# An antibody interface on a DUF3775 protein

A tryptophan on a helix, near a short glycine-containing loop and many acidic side chains, marked the site examined on this DUF3775 domain-containing protein from Rhodobacterales. The binder was an antibody Fv. All structures and changes in binding were computed, not measured.

Target sequence: MLDISLAKIVRVIALAREYGSDGVSTRRYISELNEDEQSSLVALMWVGRGSYAPDDIEEARRLAVAEHTAPTETYLGGEPQLADMLEDGLDAMEINVADAEDHLRERP

Starting Fv: VH: QVQLVQSGAEVKKPGASVKVSCKASGYTFDYQKIHWVRQAPGQGLEWMGEISFYDGKTNYNEKFNTRVTMTRDTSTSTVYMELSSLRSEDTAVYYCVLFLKSPYDEKGSYWGQGTTVTVSS VL: DIQLTQSPSFLSASVGDRVTITCSASTSIKSLEWYQQKPGKAPKLLIYTISNLQSGVPSRFSGSGSGTEFTLTISSLQPEDFATYYCHQDYVRPSTFGQGTKLEIK

The two are predicted to dock like this:
């Protein structure tokens, strides 16, 4: 189970696509997430990257915490395919993002 | 320096059980899984299942689900695979495998030396 | 279950040849490994996550592909490359292997 809302994941994806994974806005948003949210984001990216099976998401999140050696925004910012990997992770987890993305666009 | 050392060869009769051990060294197992893969003579590789060293959770290949049991002993860094109701087609080399998931680093794959199990009447 | 089908099952080639082995998955997957196995020995990892060369593996080995089609390439075959090659996925349970490709040198 991920400890981050779908809306926040979609926000990171949108920021990474617009400003780049290493963009100031992207890094700042990630840095302001709590540790549970950051580790969930890392684990989701690893699933999308193919490093972990979708069924192993909780184990991946535990490793993201235990072996954490750099700020999460620095680590994720170093991945130029971050947005694609997060989307692939959501797809692998069979999470429907369409309603959340439409809702976010309508709100601002 | 990661090393997986398995127990020795076994000869069994049909209907018996076999328990193969796999001792890991060169790191702590805290967050890793050990997989079991077998290879019958002249055949390919077949995944049997996995056990998480973290919490002992197992996932078995459905083909073996009723006959295989995997356990771990954290104090000795050892995992065990037991296969029951042996048949002649279970004759194979059995490997324990660590698909090292160091997600912040380069991945690795570490295989035990293999344990030959021969099932014959 | 994801079936991995390798082609060819058997290949004979000369030292210096470029060799390509393919692996087809029954459904789309995001990760695939390639292993080399010599008689009497455990498999050795060559390529992880489709295209990443494992440490200590010669650069003549490379991996590529996406979706359902994946390849292992040996750019200039050496005598020590005589072995059986397997593709492997551990992205979707159960973990599965291809049936193997036996590479013999002429």
């Amino acid at each position: 189970m991920l400890d981050i809302s779908l809306a926040k994941i979609v926000r990171v994806i949108a920021l990474a696509r617009e400003y780049g994974s290493d963009g100031v806005s992207t890094r700042r948003y990630i840095s302001e997430l709590n540790e549970d949210e950051q580790s969930s984001l890392v684990a989701l990216m690893w699933v999308g990257r193919g490093s972990y099976a979708p069924d192993d998401i909780e184990e991946a999140r535990r490793l993201a915490v235990a072996e954490h050696t750099a700020p999460t925004e620095t680590y994720l910012g170093g991945e130029p395919q971050l947005a694609d990997m997060l989307e692939d992770g959501l797809d692998a987890m069979e999470i429907n993002v369409a309603d959340a993305e439409d809702h976010l666009r309508e709100r601002p | 320096q990661v090393q997986l050392v398995q127990s020795g060869a076994e000869v069994k009769k049909p209907g018996a059980s076999v328990k193969v051990s796999c001792k890991a060294s060169g790191y702590t197992f805290d967050y890793q899984k050990i997989h079991w893969v077998r290879q019958a003579p002249g055949q390919g590789l077949e995944w049997m299942g996995e056990i998480s060293f973290y919490d002992g959770k197992t996932n078995y290949n459905e083909k073996f689900n009723t006959r295989v049991t995997m356990t771990r002993d954290t104090s000795t860094s050892t995992v065990y695979m037991e296969l029951s109701s042996l048949r002649s087609e279970d004759t194979a080399v059995y490997y324990c495998v660590l698909f090292l998931k160091s997600p912040y680093d380069e991945k690795g794959s570490y295989w035990g030396q293999g344990t030959t199990v021969t099932v014959s009447s | 279950d994801i079936q991995l089908t390798q082609s060819p099952s058997f290949l004979s080639a000369s030292v210096g040849d470029r060799v390509t082995i393919t692996c087809s998955a029954s459904t789309s997957i995001k990760s695939l490994e390639w292993y080399q196995q010599k008689p009497g020995k455990a498999p050795k990892l060559l390529i992880y996550t489709i295209s990443n060369l494992q440490s200590g593996v010669p650069s003549r080995f490379s991996g590529s592909g996406s979706g359902t089609e994946f390849t292992l390439t040996i750019s200039s075959l050496q005598p020590e490359d005589f072995a059986t090659y397997y593709c492997h996925q551990d992205y979707v349970r159960p973990s599965t292997f291809g049936q193997g490709t036996k590479l013999e040198i002429k």

Numbering runs sequentially along each chain, and heavy-chain and light-chain residues belong to the binder.

## Contacts around the Gly50 loop and Arg62

The first variant put aspartate in place of light-chain Ser31, which lay against target Gly50 and hydrogen-bonded to its backbone. Its predicted binding was judged worse than that of the starting design, the initial baseline. Aspartate only grazed Gly50, and light-chain Tyr91 lost its hydrogen bond to target Val47. A carboxylate probably sat poorly beside the loop's backbone carbonyls.

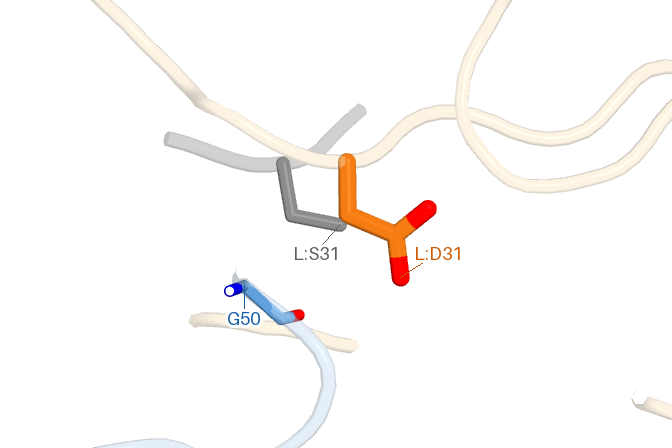
Aspartate (orange) in place of light-chain Ser31 (gray), with target Gly50 (blue). Dashes in these pictures mark polar contacts in a single prediction; the text goes by what most predictions agree on, which may be fewer bonds.

With phenylalanine in place of heavy-chain Tyr31, which rested on target Leu63 and Ala66, the modelled interaction roughly matched the baseline's. The new ring met target Arg62 and Ala66, suggesting that the hydroxyl mattered little. Tyrosine was retained.

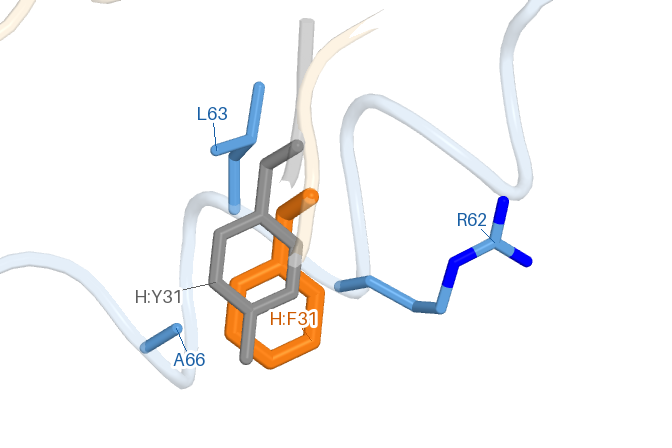
Phenylalanine in place of heavy-chain Tyr31, with target Arg62, Leu63 and Ala66.

Serine in place of light-chain Thr49, which brushed target Arg49, was combined with aspartate in place of light-chain Tyr91, which covered target Gly50 and bonded to the Val47 backbone. The pair was a large setback for predicted binding. No reliable pose emerged; exchanging a ring for a charge beside the loop may have been costly, but neither substitution was tested alone.

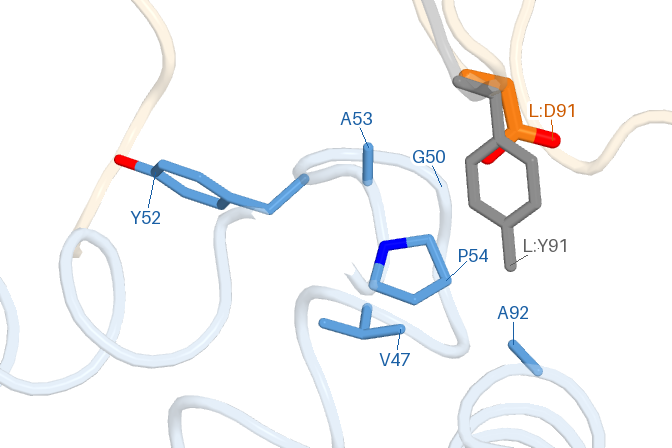
Aspartate in place of light-chain Tyr91, with target Val47, Gly50 and nearby residues.

Another variant paired arginine in place of heavy-chain Asp55, which had no steady contact, with glycine in place of heavy-chain Ser102, which scarcely reached target Glu67. Its computed binding was judged far worse. The complex could not be modelled with confidence, so the charge reversal and the added loop flexibility both remained possible causes.

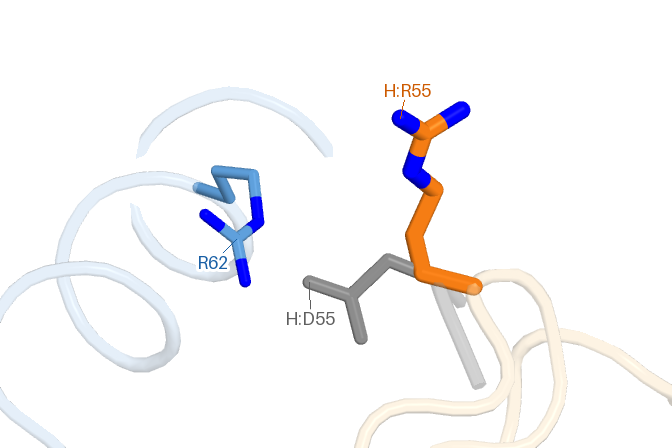
Arginine in place of heavy-chain Asp55, laid onto the baseline pose, with target Arg62.

Carrying aspartate in place of heavy-chain Tyr54, whose ring lay against target Arg62, the binder formed a weaker predicted interaction. Aspartate made a salt bridge with Arg62, but an exposed ion pair, competing with water, apparently could not replace aromatic packing.

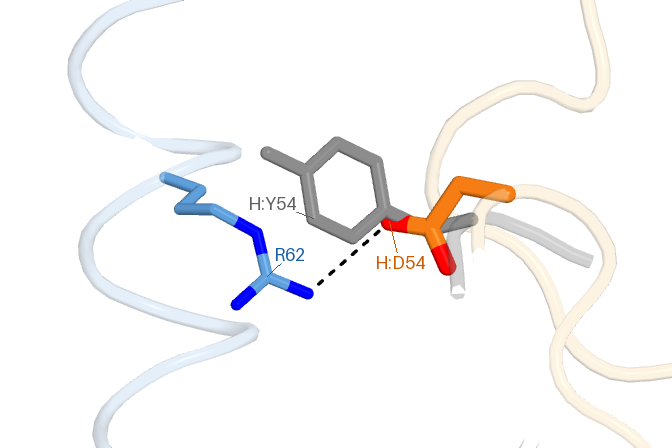
Aspartate in place of heavy-chain Tyr54, with target Arg62.

## The light-chain face

Tryptophan in place of light-chain Tyr91, the partner of target Val47 and Gly50, improved predicted binding and became the baseline. The Val47 hydrogen bond disappeared, but the indole spread across target Gly50, Tyr52, Ala53 and Pro54. Broader nonpolar coverage of the loop probably outweighed the lost bond.

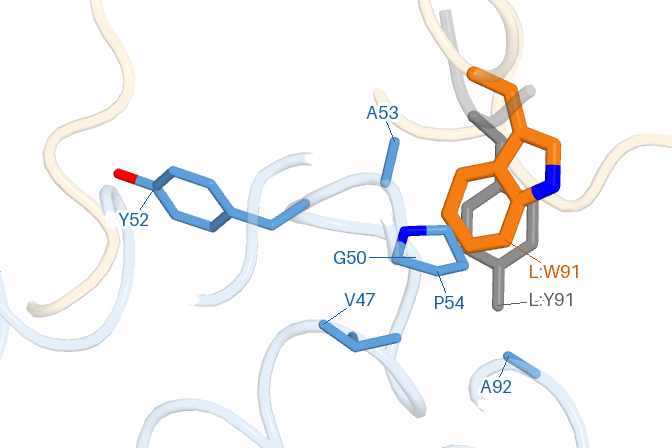
Tryptophan in place of light-chain Tyr91, with target Val47, Gly50, Tyr52, Ala53, Pro54 and Ala92.

Next came aspartate in place of heavy-chain Lys107, which lacked a stable contact, and arginine in place of light-chain Lys30, which now only skimmed target Gly50 and Asp88. Modelled binding was judged better, and both were carried forward. Arginine met target Ala92 and formed salt bridges with Asp88 and Asp91, while the aspartate found no steady partner. The broad guanidinium group plausibly suited this acidic patch, although the two contributions were not separated.

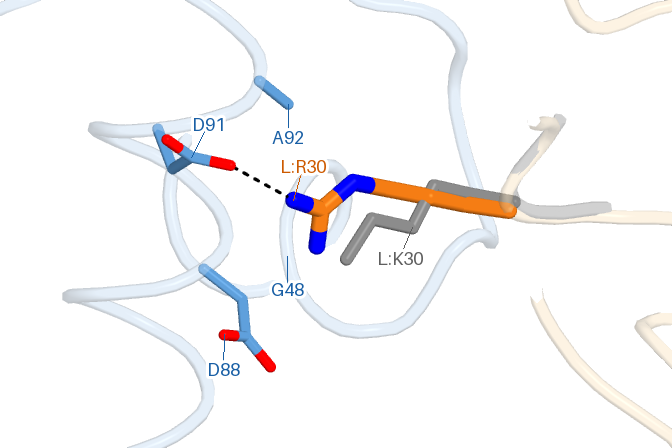
Arginine in place of light-chain Lys30, with target Gly48, Asp88, Asp91 and Ala92.

With glutamine in place of light-chain Thr49, which now rested on target Gly50, the predicted interaction was weaker than the baseline's. Glutamine kept that contact and added packing and a hydrogen bond with target Ser51, so the contacts did not explain the loss.

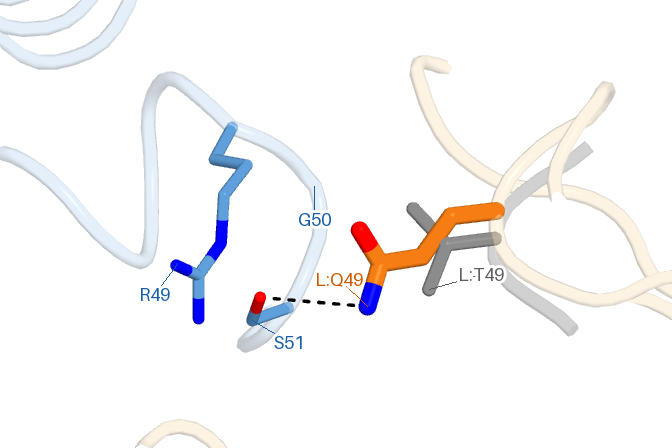
Glutamine in place of light-chain Thr49, with target Arg49, Gly50 and Ser51.

## The CDR3 loops and the Trp46 pocket

Heavy-chain Tyr104 sat among target Trp46, Ala64, Glu67, His68 and Tyr75, hydrogen-bonding to the Ala64 backbone. Phenylalanine in its place was a setback for computed binding. The ring kept its neighbours but lost the bond, suggesting that the hydroxyl helped in this baseline.

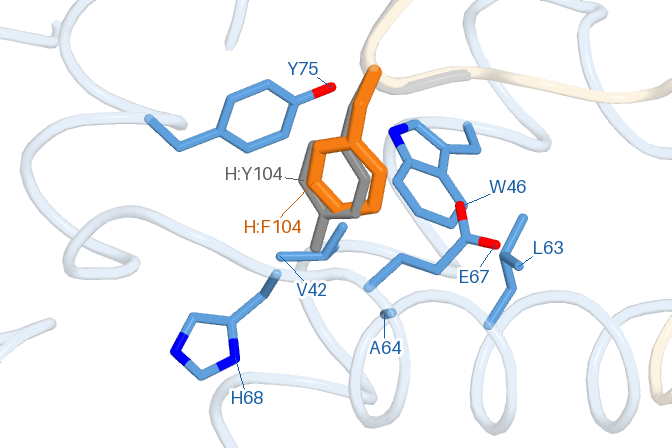
Phenylalanine in place of heavy-chain Tyr104, with target Trp46, Ala64, Tyr75 and nearby residues.

The variant with isoleucine in place of light-chain Asp90, which hardly touched target Ala53, was predicted to bind better and became the baseline. Isoleucine made equally little contact. Elsewhere, heavy-chain Gln32 and Ser102 gained hydrogen bonds to target Glu67, and heavy-chain Leu100 replaced Lys101 against target Tyr52. The benefit was probably indirect, perhaps arising from how the binder's loops settled.

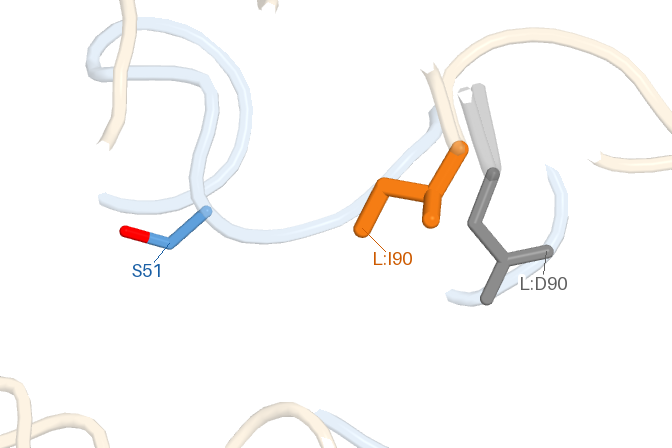
Isoleucine in place of light-chain Asp90, with target Ser51.

Carrying proline in place of heavy-chain Glu106, which lay along target Arg49 in a salt bridge, the binder formed a weaker modelled interaction. Proline scarcely reached Arg49. The lost charge pair was a likely cause, possibly compounded by a constrained backbone.

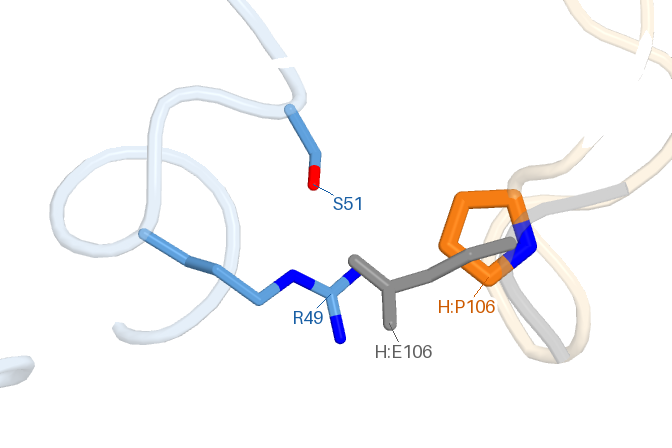
Proline in place of heavy-chain Glu106, with target Arg49 and Ser51.

Heavy-chain Pro103 nestled against target Trp46, Tyr52 and Leu63, its backbone bonded to Arg49. Phenylalanine in its place was a large setback for predicted binding. The new ring contacted target Trp46, Ala64, Glu67, His68 and Tyr75, the baseline partners of heavy-chain Tyr104, while heavy-chain Gln32 and Leu100 lost contacts. The bulkier residue apparently forced a shift in pose.

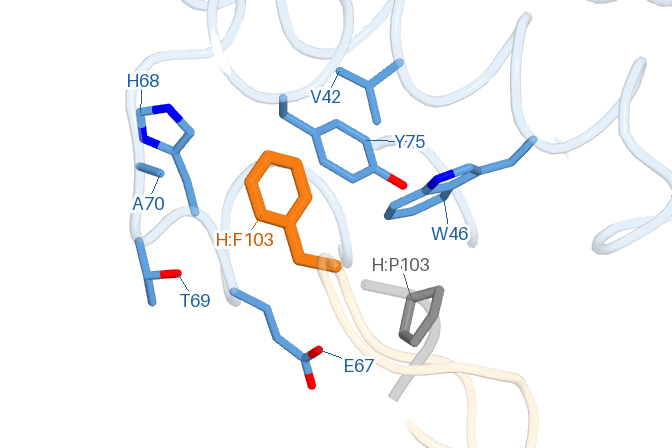
Phenylalanine in place of heavy-chain Pro103, with the old binder laid onto the new pose near target Trp46, Glu67, His68 and Tyr75.

Phenylalanine in place of heavy-chain Tyr104 was then tested on the newer baseline, where the tyrosine also touched target Val42. Predicted binding was judged about equivalent, and tyrosine stayed. The Val42 contact and Ala64 bond were lost, but the other packing persisted. The hydroxyl's value thus seemed to depend on the surrounding design.

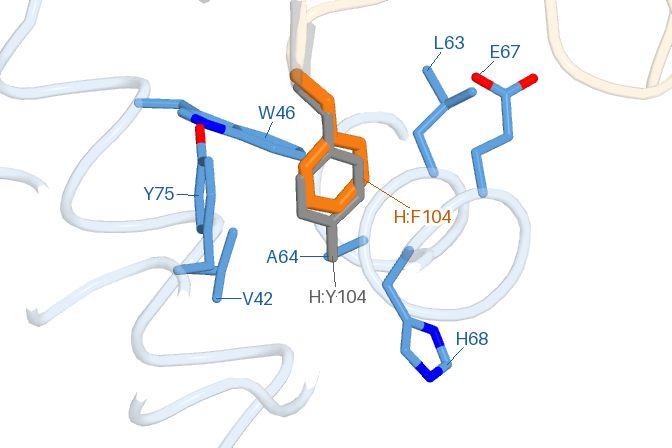
Phenylalanine in place of heavy-chain Tyr104, with target Val42, Trp46, Ala64 and nearby residues.

## The Gly50 loop and its acidic flank

Arginine in place of heavy-chain Lys33, which formed salt bridges with target Asp56 and Glu59, accompanied leucine in place of light-chain Trp91, which covered target Gly50, Ala53, Pro54 and Ala92. The computed interaction roughly matched the baseline's, and neither was kept. Arginine preserved both bridges, and leucine lay against target Gly50 and Tyr52. Conserved charge and hydrophobicity may have sufficed, though opposing effects could have cancelled.

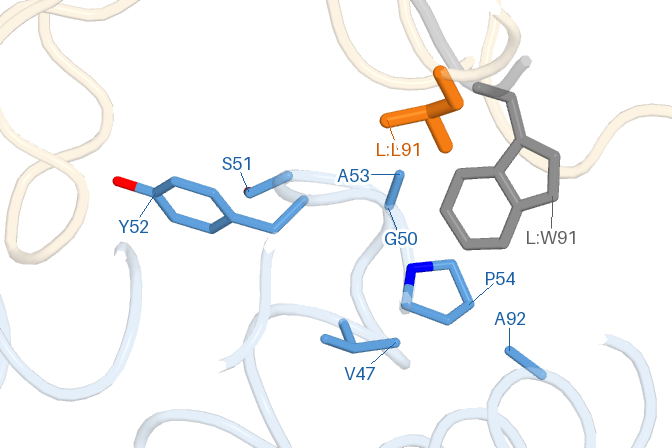
Leucine in place of light-chain Trp91, with target Gly50, Tyr52, Pro54 and nearby residues.

Alanine in place of light-chain Ser31, still hydrogen-bonded to target Gly50, was neutral for predicted binding and was not adopted. Alanine kept the packing without the bond, implying that aspartate's earlier penalty came from its charge or size.

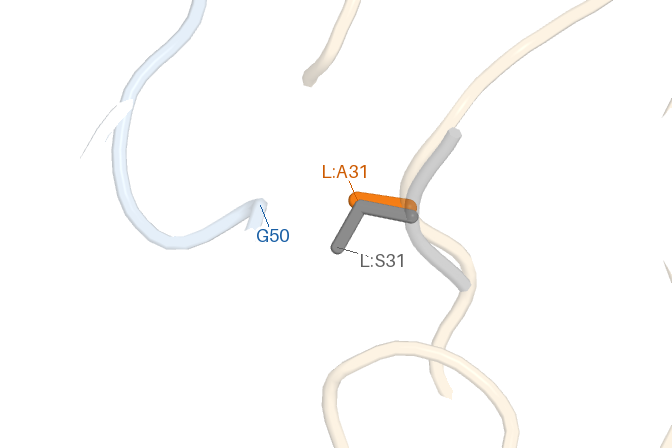
Alanine in place of light-chain Ser31, with target Gly50.

## The interface as a whole

The best design carried light-chain Arg30, Ile90 and Trp91 with heavy-chain Asp107, and was predicted to bind far better than the start, with a confidently modelled interface.

Final Fv: VH: QVQLVQSGAEVKKPGASVKVSCKASGYTFDYQKIHWVRQAPGQGLEWMGEISFYDGKTNYNEKFNTRVTMTRDTSTSTVYMELSSLRSEDTAVYYCVLFLKSPYDEDGSYWGQGTTVTVSS VL: DIQLTQSPSFLSASVGDRVTITCSASTSIRSLEWYQQKPGKAPKLLIYTISNLQSGVPSRFSGSGSGTEFTLTISSLQPEDFATYYCHQIWVRPSTFGQGTKLEIK

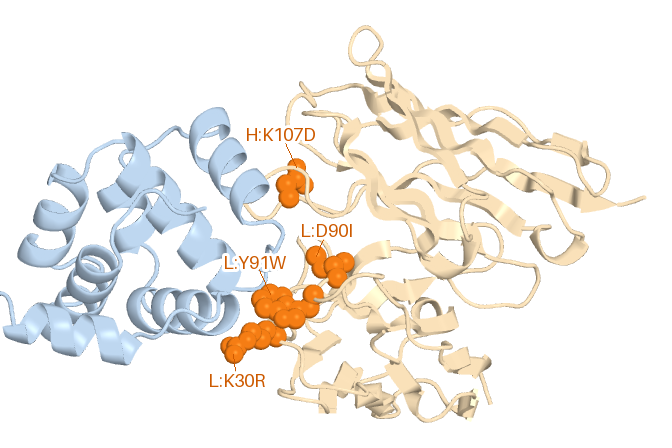
The final complex, with the target pale blue, the binder pale orange and side chains differing from the start as orange spheres.

At target Trp46, the predictions favored compact heavy-chain Pro103 beside an aromatic residue at 104, with tyrosine the safer choice. Along the Gly50 loop, they favored a large hydrophobic residue at light-chain 91, small uncharged residues at light-chain 31 and 49, and isoleucine over aspartate at light-chain 90. The preferred models paired heavy-chain Glu106 with target Arg49, a basic residue at heavy-chain 33 with target Asp56 and Glu59, and light-chain Arg30 with the acidic patch around target Asp91. Target Arg62, however, was better served by the ring of heavy-chain Tyr54 than by an opposite charge.

The predictions disfavored aspartate against Gly50, bulk at heavy-chain 103 and proline at heavy-chain 106. An added hydrogen bond or salt bridge did not by itself ensure better predicted binding.